Target, a ParB N-terminal domain-containing protein from an uncultured Desulfovibrio species (possibly a single domain of it): MSQINELISFDVNKLYEHWDPHQKQENISSDKVAFYRHKIAHGETLKPIIIDGLSDETDQNGIPYIRTADGRHRLTACHEMGVKSIQALRTPVSVEASHLLEIVN

Starting design, a minibinder of 72 residues: SIDEEVERFLRALYVIADYLSSTRRQRRLRRLANLLEDLFKRSRETKDPETKRQIRAKIRAILKKIIKALNN

Folding the sequences together gives this model.
Amino acid sequence: MSQINELISFDVNKLYEHWDPHQKQENISSDKVAFYRHKIAHGETLKPIIIDGLSDETDQNGIPYIRTADGRHRLTACHEMGVKSIQALRTPVSVEASHLLEIVN
Amino acid sequence: SIDEEVERFLRALYVIADYLSSTRRQRRLRRLANLLEDLFKRSRETKDPETKRQIRAKIRAILKKIIKALNN
Repeated sequence: MSQINELISFDVNKLYEHWDPHQKQENISSDKVAFYRHKIAHGETLKPIIIDGLSDETDQNGIPYIRTADGRHRLTACHEMGVKSIQALRTPVSVEASHLLEIVN
Repeated sequence: SIDEEVERFLRALYVIADYLSSTRRQRRLRRLANLLEDLFKRSRETKDPETKRQIRAKIRAILKKIIKALNN
């Protein structure tokens, strides 16, 4: 039974370490990272990022990486600035959409 | 029940839309959710098998677009 969205506080270093390596490298705009670094430096509250699903890629122990639906620049900025924790909305929506695709068939 | 799963899914989509940082992405996801909600309602109300089949194909297309919109 799918859980509804959960707002969770994550350790930034652990989340960054387990973050899908393609998302970590792809489409990272330095301007957008700088925008969030500026917000962090001025103590502004960041909107929670969104975690949705698991990667097809796995780490050395066979554990799937975590994928973001939104917030790659916020996560990058937090990691760069040494922020300890980040708020994330964890959602099973992509998994549930795939499930509905099978049911509706 | 399937109806309860659909309602829960739609509510989750609207919550996710509120958390998206991009206004463009918010509008797109809300539009997809609205279309999906309408299509499910029409599917329940339609008796004609061919029309029902066409509505289900549209539902599947919208679900795929939702997955793609969140895989960014």

The site includes a largely nonpolar helical stretch of the target, from V93 to I103, and the adjacent V104, which are met mainly by the binder's first and third helices. The end of the binder's first helix and the following loop lie against target P48, I50 and L89, and beside the charged target residues K47, D70 and R74.

Every structure and binding outcome here comes from computation rather than experiment. Each trial mutates the parent sequence, meaning the best binder so far, and is compared with it.

## Trial 1: positions 2 and 60

Q: Should I to L at position 2, with R to K at position 60, bind worse than the parent sequence?

A: No, predicted binding is about the same, and neither mutation is kept. In the first helix, leucine rests on target I103 as isoleucine does. In the third, lysine keeps the positive charge and the contact with target L101, and also reaches target V104 and N105 to no evident benefit.

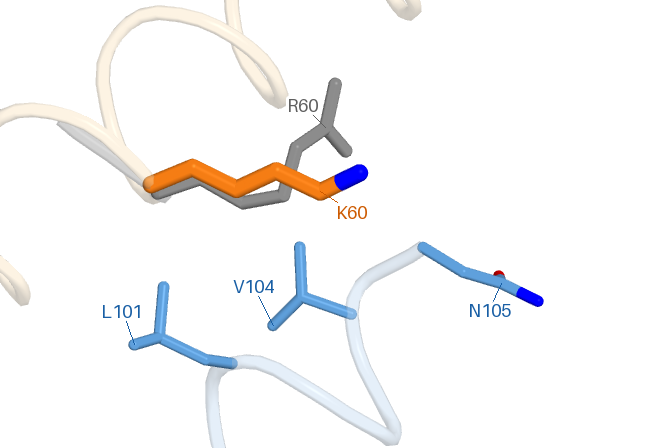
R to K at position 60, with the old side chain gray, the new one orange, and target L101, V104 and N105 blue. Here and below, any dashes link polar atoms that lie close in one sampled model; some don't hold up in repeat predictions, and the text doesn't count them.

## Trial 2: position 12

Q: What is A to S at position 12 likely to do to binding?

A: It is predicted to enhance it, and S12 joins the parent sequence. The backbone of this first-helix alanine hydrogen-bonds to target N5, whereas serine only grazes target N5, T91, V93 and E96. A small hydroxyl may suit these partly polar surroundings, but the contacts do not explain the gain.

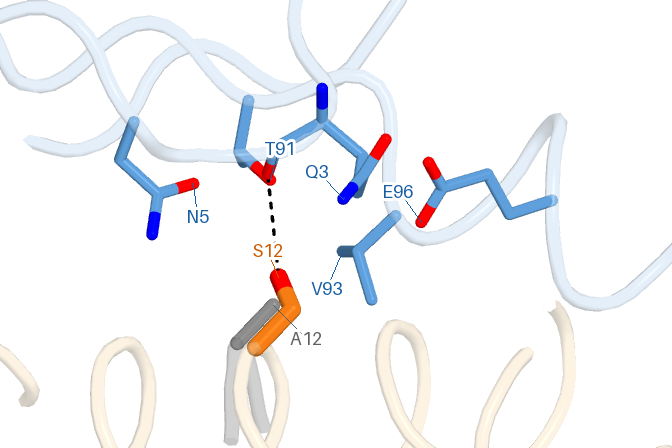
A to S at position 12, with target N5, T91, V93 and E96.

## Trial 3: position 67

Q: Does I to L at position 67 improve binding, or is it a liability?

A: Neither; it is computed to be neutral, so isoleucine stays. Both side chains lie against target A97 from the third helix, and leucine adds target S94. Their equal size and nonpolar character probably make them interchangeable here.

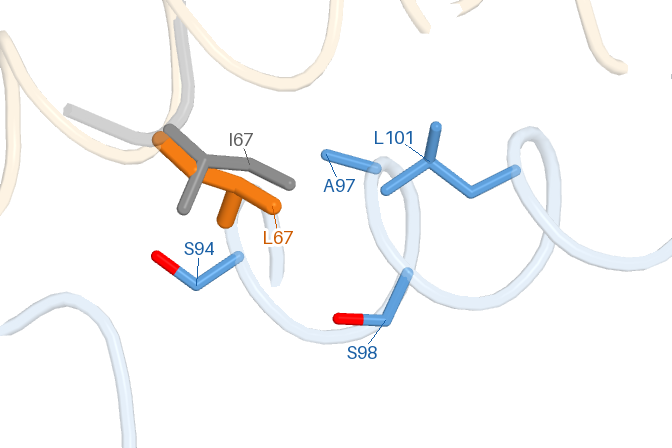
I to L at position 67, with target S94, A97, S98 and L101.

## Trial 4: position 25

Q: Does R to V at position 25 leave less affinity than the parent sequence has?

A: No, predicted affinity is about the same, and the mutation is not kept. From the second helix, arginine forms a salt bridge with target D70 and a hydrogen bond to the backbone of target A69. Valine makes no lasting contact. Those polar bonds may barely repay the cost of shedding water, or new contacts elsewhere may compensate.

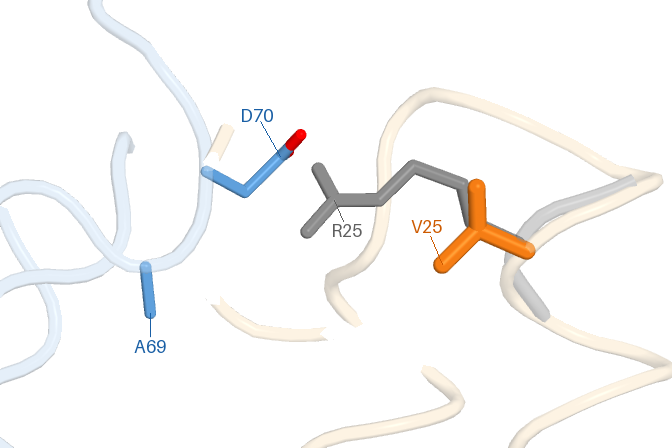
R to V at position 25, with target A69 and D70.

## Trial 5: position 56

Q: Will R to K at position 56 let the binder engage the target more strongly?

A: No, about as strongly in the model, so arginine stays. Either residue leans from the third helix onto target V104, and lysine also meets target N105. The long carbon stem they share may be all this contact needs.

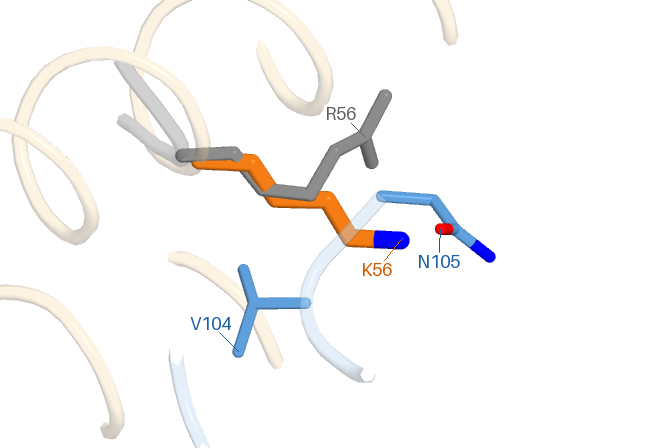
R to K at position 56, with target V104 and N105.

## Trial 6: position 70

Q: Should L to K at position 70 bind worse than the parent sequence?

A: Yes, it is predicted to bind worse and is dropped. Leucine, at the end of the third helix, sits against target A69. Lysine only brushes that residue and others, including target R67, which loses its hydrogen bond to binder N71. A positive charge near an arginine is plausibly a poor trade for nonpolar packing.

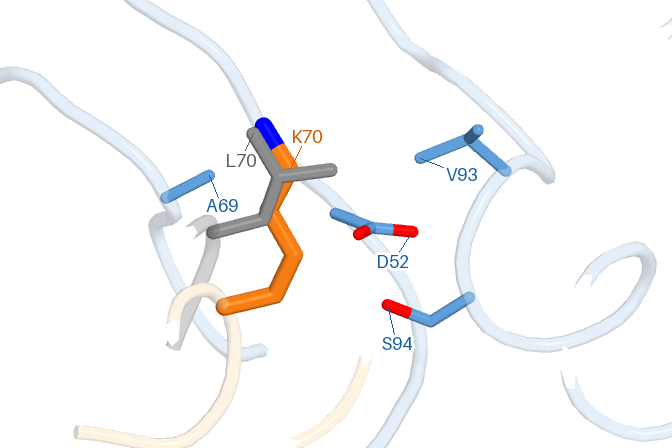
L to K at position 70, with target D52, A69, V93 and S94.

## Trial 7: position 63

Q: What is the likely effect of L to F at position 63?

A: It is expected to diminish binding, so leucine stays. Both residues reach target A97, L100 and L101 from the third helix, but with phenylalanine, binder R60 loses a hydrogen bond to the backbone of target V104. The larger ring may disturb the neighbouring fit.

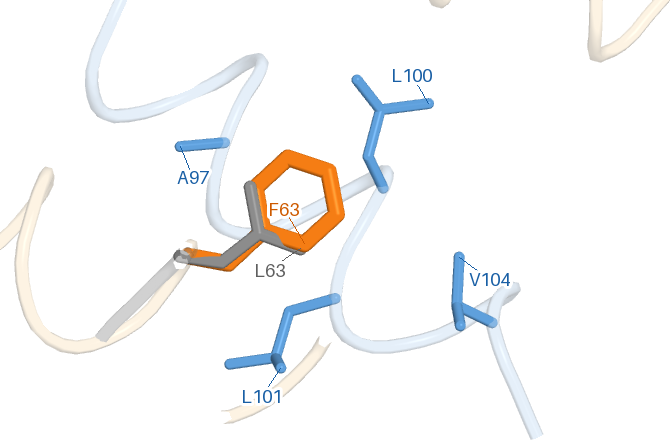
L to F at position 63, with target A97, L100, L101 and V104.

## Trial 8: positions 20 and 25

Q: Does L to Y at position 20, with R to E at position 25, improve binding, or is the pair a liability?

A: It is a large predicted liability and is discarded. In the binder's loop, tyrosine keeps leucine's contacts with target K47, I50 and D70 and adds target A69. Glutamate gives up arginine's bonds to target A69 and D70. Valine loses those bonds harmlessly, so repulsion from target D70 or tyrosine's bulk is the likelier cause, though this trial cannot separate them.

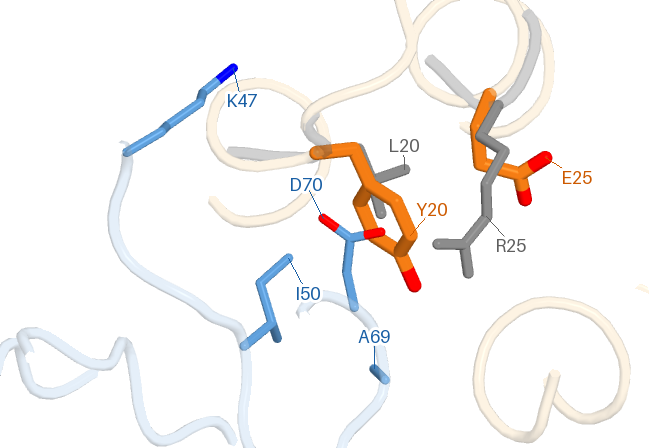
L to Y at position 20 and R to E at position 25, with target K47, I50, A69 and D70.

## Trial 9: position 20

Q: Does the binder retain less affinity with L to Q at position 20?

A: Yes, far less by prediction, so leucine stays. The backbone hydrogen bond to target K47 survives, but the packing against target I50 and D70 disappears, and binder L63 loses touch with target A97. Polar glutamine apparently cannot replace leucine's compact nonpolar surface.

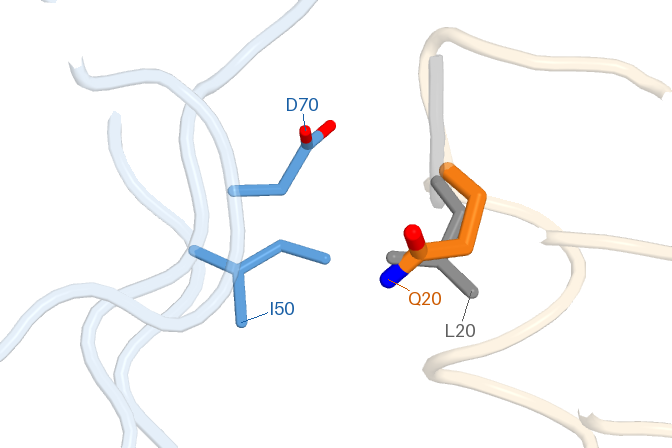
L to Q at position 20, with target I50 and D70.

## Trial 10: positions 60 and 70

Q: Will R to H at position 60, with L to V at position 70, engage the target more strongly?

A: No, less strongly in the model, and neither is kept. Histidine still touches target L101 but loses arginine's packing and hydrogen bond with target V104. Valine meets target D52 and V93 in place of A69, and binder N71 switches its hydrogen bond from target R67 to S94. Shorter reach at either position could be responsible.

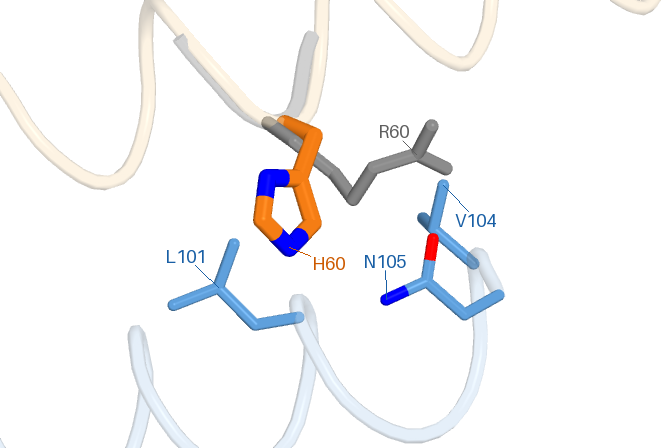
R to H at position 60, with target L101, V104 and N105.

## Trial 11: position 9

Q: Should F to W at position 9 bind worse than the parent sequence?

A: Yes, computed binding is worse, and the mutation is dropped. In the first helix, tryptophan keeps phenylalanine's contacts with target V93, E96, A97 and L100 and adds a hydrogen bond to the backbone of target V93. However, binder E5 loses its hydrogen bond to target H99. The bigger ring may crowd the two helices.

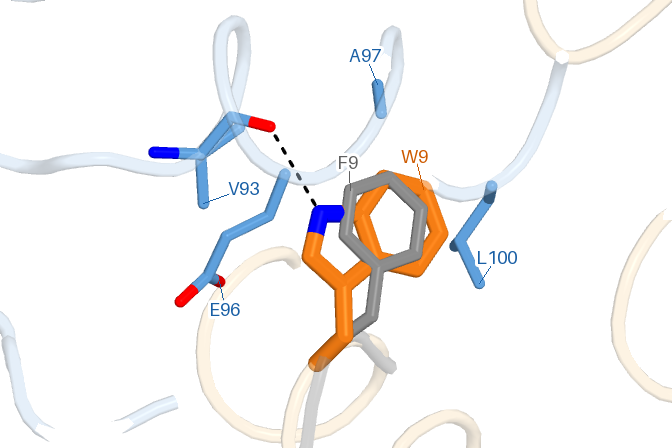
F to W at position 9, with target V93, E96, A97 and L100.

## Trial 12: position 19

Q: What is Y to H at position 19 likely to do to binding?

A: It is predicted to diminish it, so tyrosine stays. At the end of the first helix, tyrosine covers target P48, I50 and L89, while histidine misses the proline. A smaller, more polar ring probably shields this nonpolar patch less well.

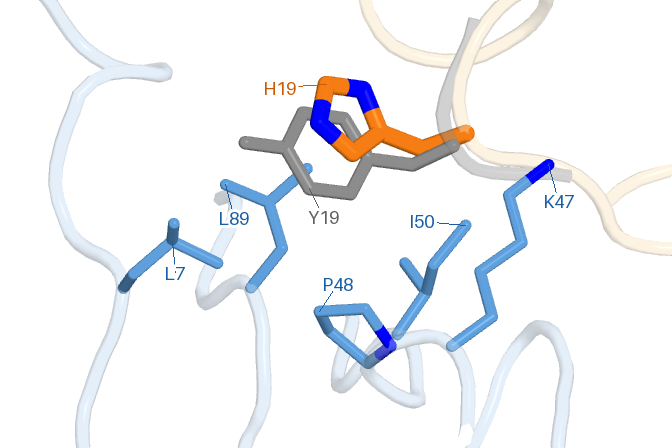
Y to H at position 19, with target L7, K47, P48, I50 and L89.

## Trial 13: position 16

Q: Is I to V at position 16 an improvement or a liability?

A: It improves predicted binding, and V16 joins S12 in the parent sequence. Both residues press on target T91 and V93 from the first helix, so the contacts offer no explanation. Removing one carbon may simply ease a tight fit.

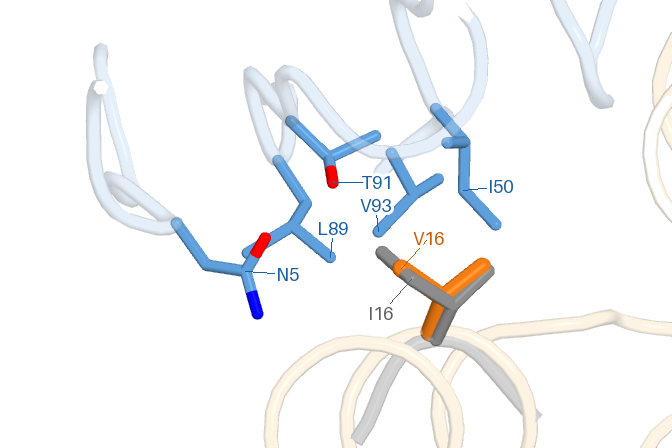
I to V at position 16, with target I50, L89, T91 and V93.

## Trial 14: positions 19 and 60

Q: Does the binder retain less affinity with Y to R at position 19 and R to F at position 60?

A: Yes, its modelled affinity is lower, and neither mutation is kept. Binder R19 holds target L89 but loses target P48 and I50; its backbone bonds to target K47, while that of binder D18 no longer does. Binder F60 touches target L101 and N105, giving up packing on target V104 and hydrogen bonds to the backbone of target L101 and V104. Either set of losses could matter.

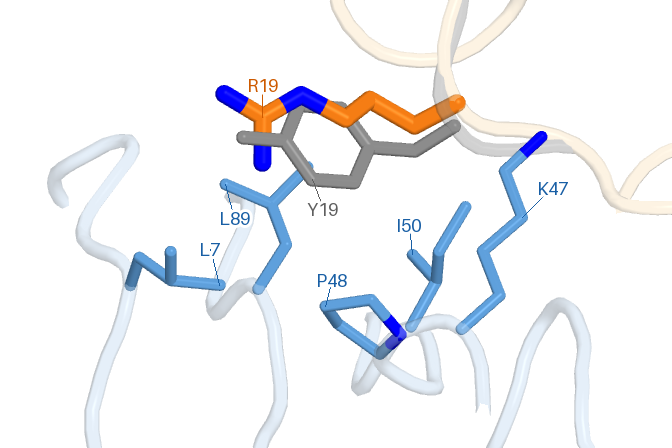
Y to R at position 19, with target K47, P48, I50 and L89.

## Trial 15: positions 7 and 9

Q: Will E to R at position 7, with F to V at position 9, let the binder engage more strongly?

A: Yes, more strongly by prediction, and both enter the parent sequence. Position 7, in the first helix, has no stable target contact before or after. Valine keeps target E96 and L100 but gives up target V93 and A97. Binder V6 now reaches target L100, and binder E5 trades its hydrogen bond for packing against target H99 and I103. A smaller residue may let the helix settle closer, consistent with the tryptophan result, but neither mutation is tested alone.

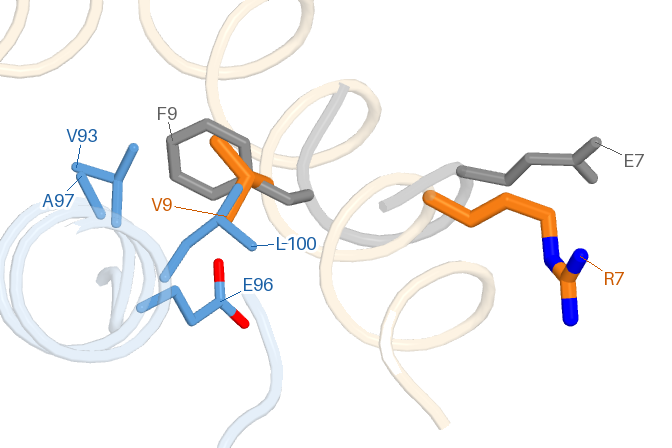
F to V at position 9 and E to R at position 7, with target V93, E96, A97 and L100.

## Trial 16: positions 60 and 70

Q: Should R to Q at position 60, with L to E at position 70, bind worse than the parent sequence?

A: Yes, it is predicted to bind far worse and is discarded. Glutamine keeps arginine's partners, packing against target L101 and V104 and now hydrogen-bonding to target N105. Glutamate gains a salt bridge with target R67, but target V93 loses contact with both position 70 and binder V16. Lost nonpolar packing would fit the lysine result at position 70, although glutamine may contribute.

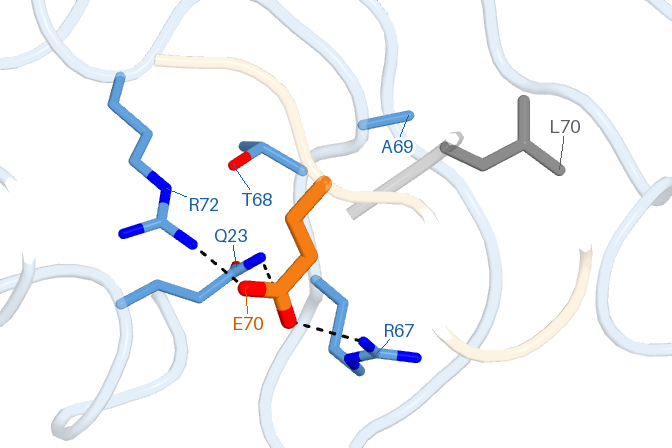
L to E at position 70, with the old binder laid onto the new pose, beside target R67, T68, A69 and R72.

## What the target wants

The best design, from trial 15: SIDEEVRRVLRSLYVVADYLSSTRRQRRLRRLANLLEDLFKRSRETKDPETKRQIRAKIRAILKKIIKALNN

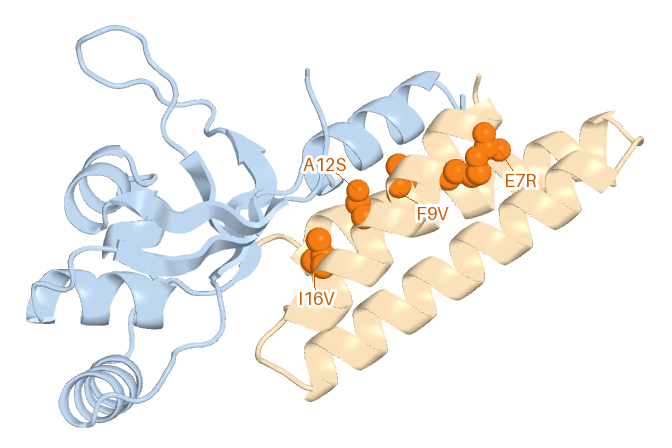
The whole final complex, with the target pale blue, the binder pale orange and the side chains that differ from the start as orange spheres.

This binder carries E to R at position 7, F to V at position 9, A to S at position 12 and I to V at position 16. It is predicted to bind far better than the start, and its interface is modelled with confidence.

Along the binder's first helix, the predictions favor small side chains: V9 (tested only with R7) against target E96 and L100, V16 against target T91 and V93, and S12, which in the final complex hydrogen-bonds to target N5 and E96. Around target I50, they favor the broad ring of binder Y19 and the nonpolar chain of binder L20. Next door, binder S21 hydrogen-bonds to target D70 and R74, though it is never varied.

In the third helix, they favor leucine at position 63, on target L100 and L101, and at position 70, on target V93. Conservative swaps are tolerated at binder positions 2, 56, 60 and 67, and the salt bridge from position 25 appears dispensable.

The predictions argue against larger rings at positions 9 and 63, histidine at 19, glutamine at 20 and a charge at 70. Arginine at 19, tyrosine at 20 and glutamate at 25 are also suspect, though tested only in pairs. Overall, they favor well-sized nonpolar packing over an extra hydrogen bond or salt bridge.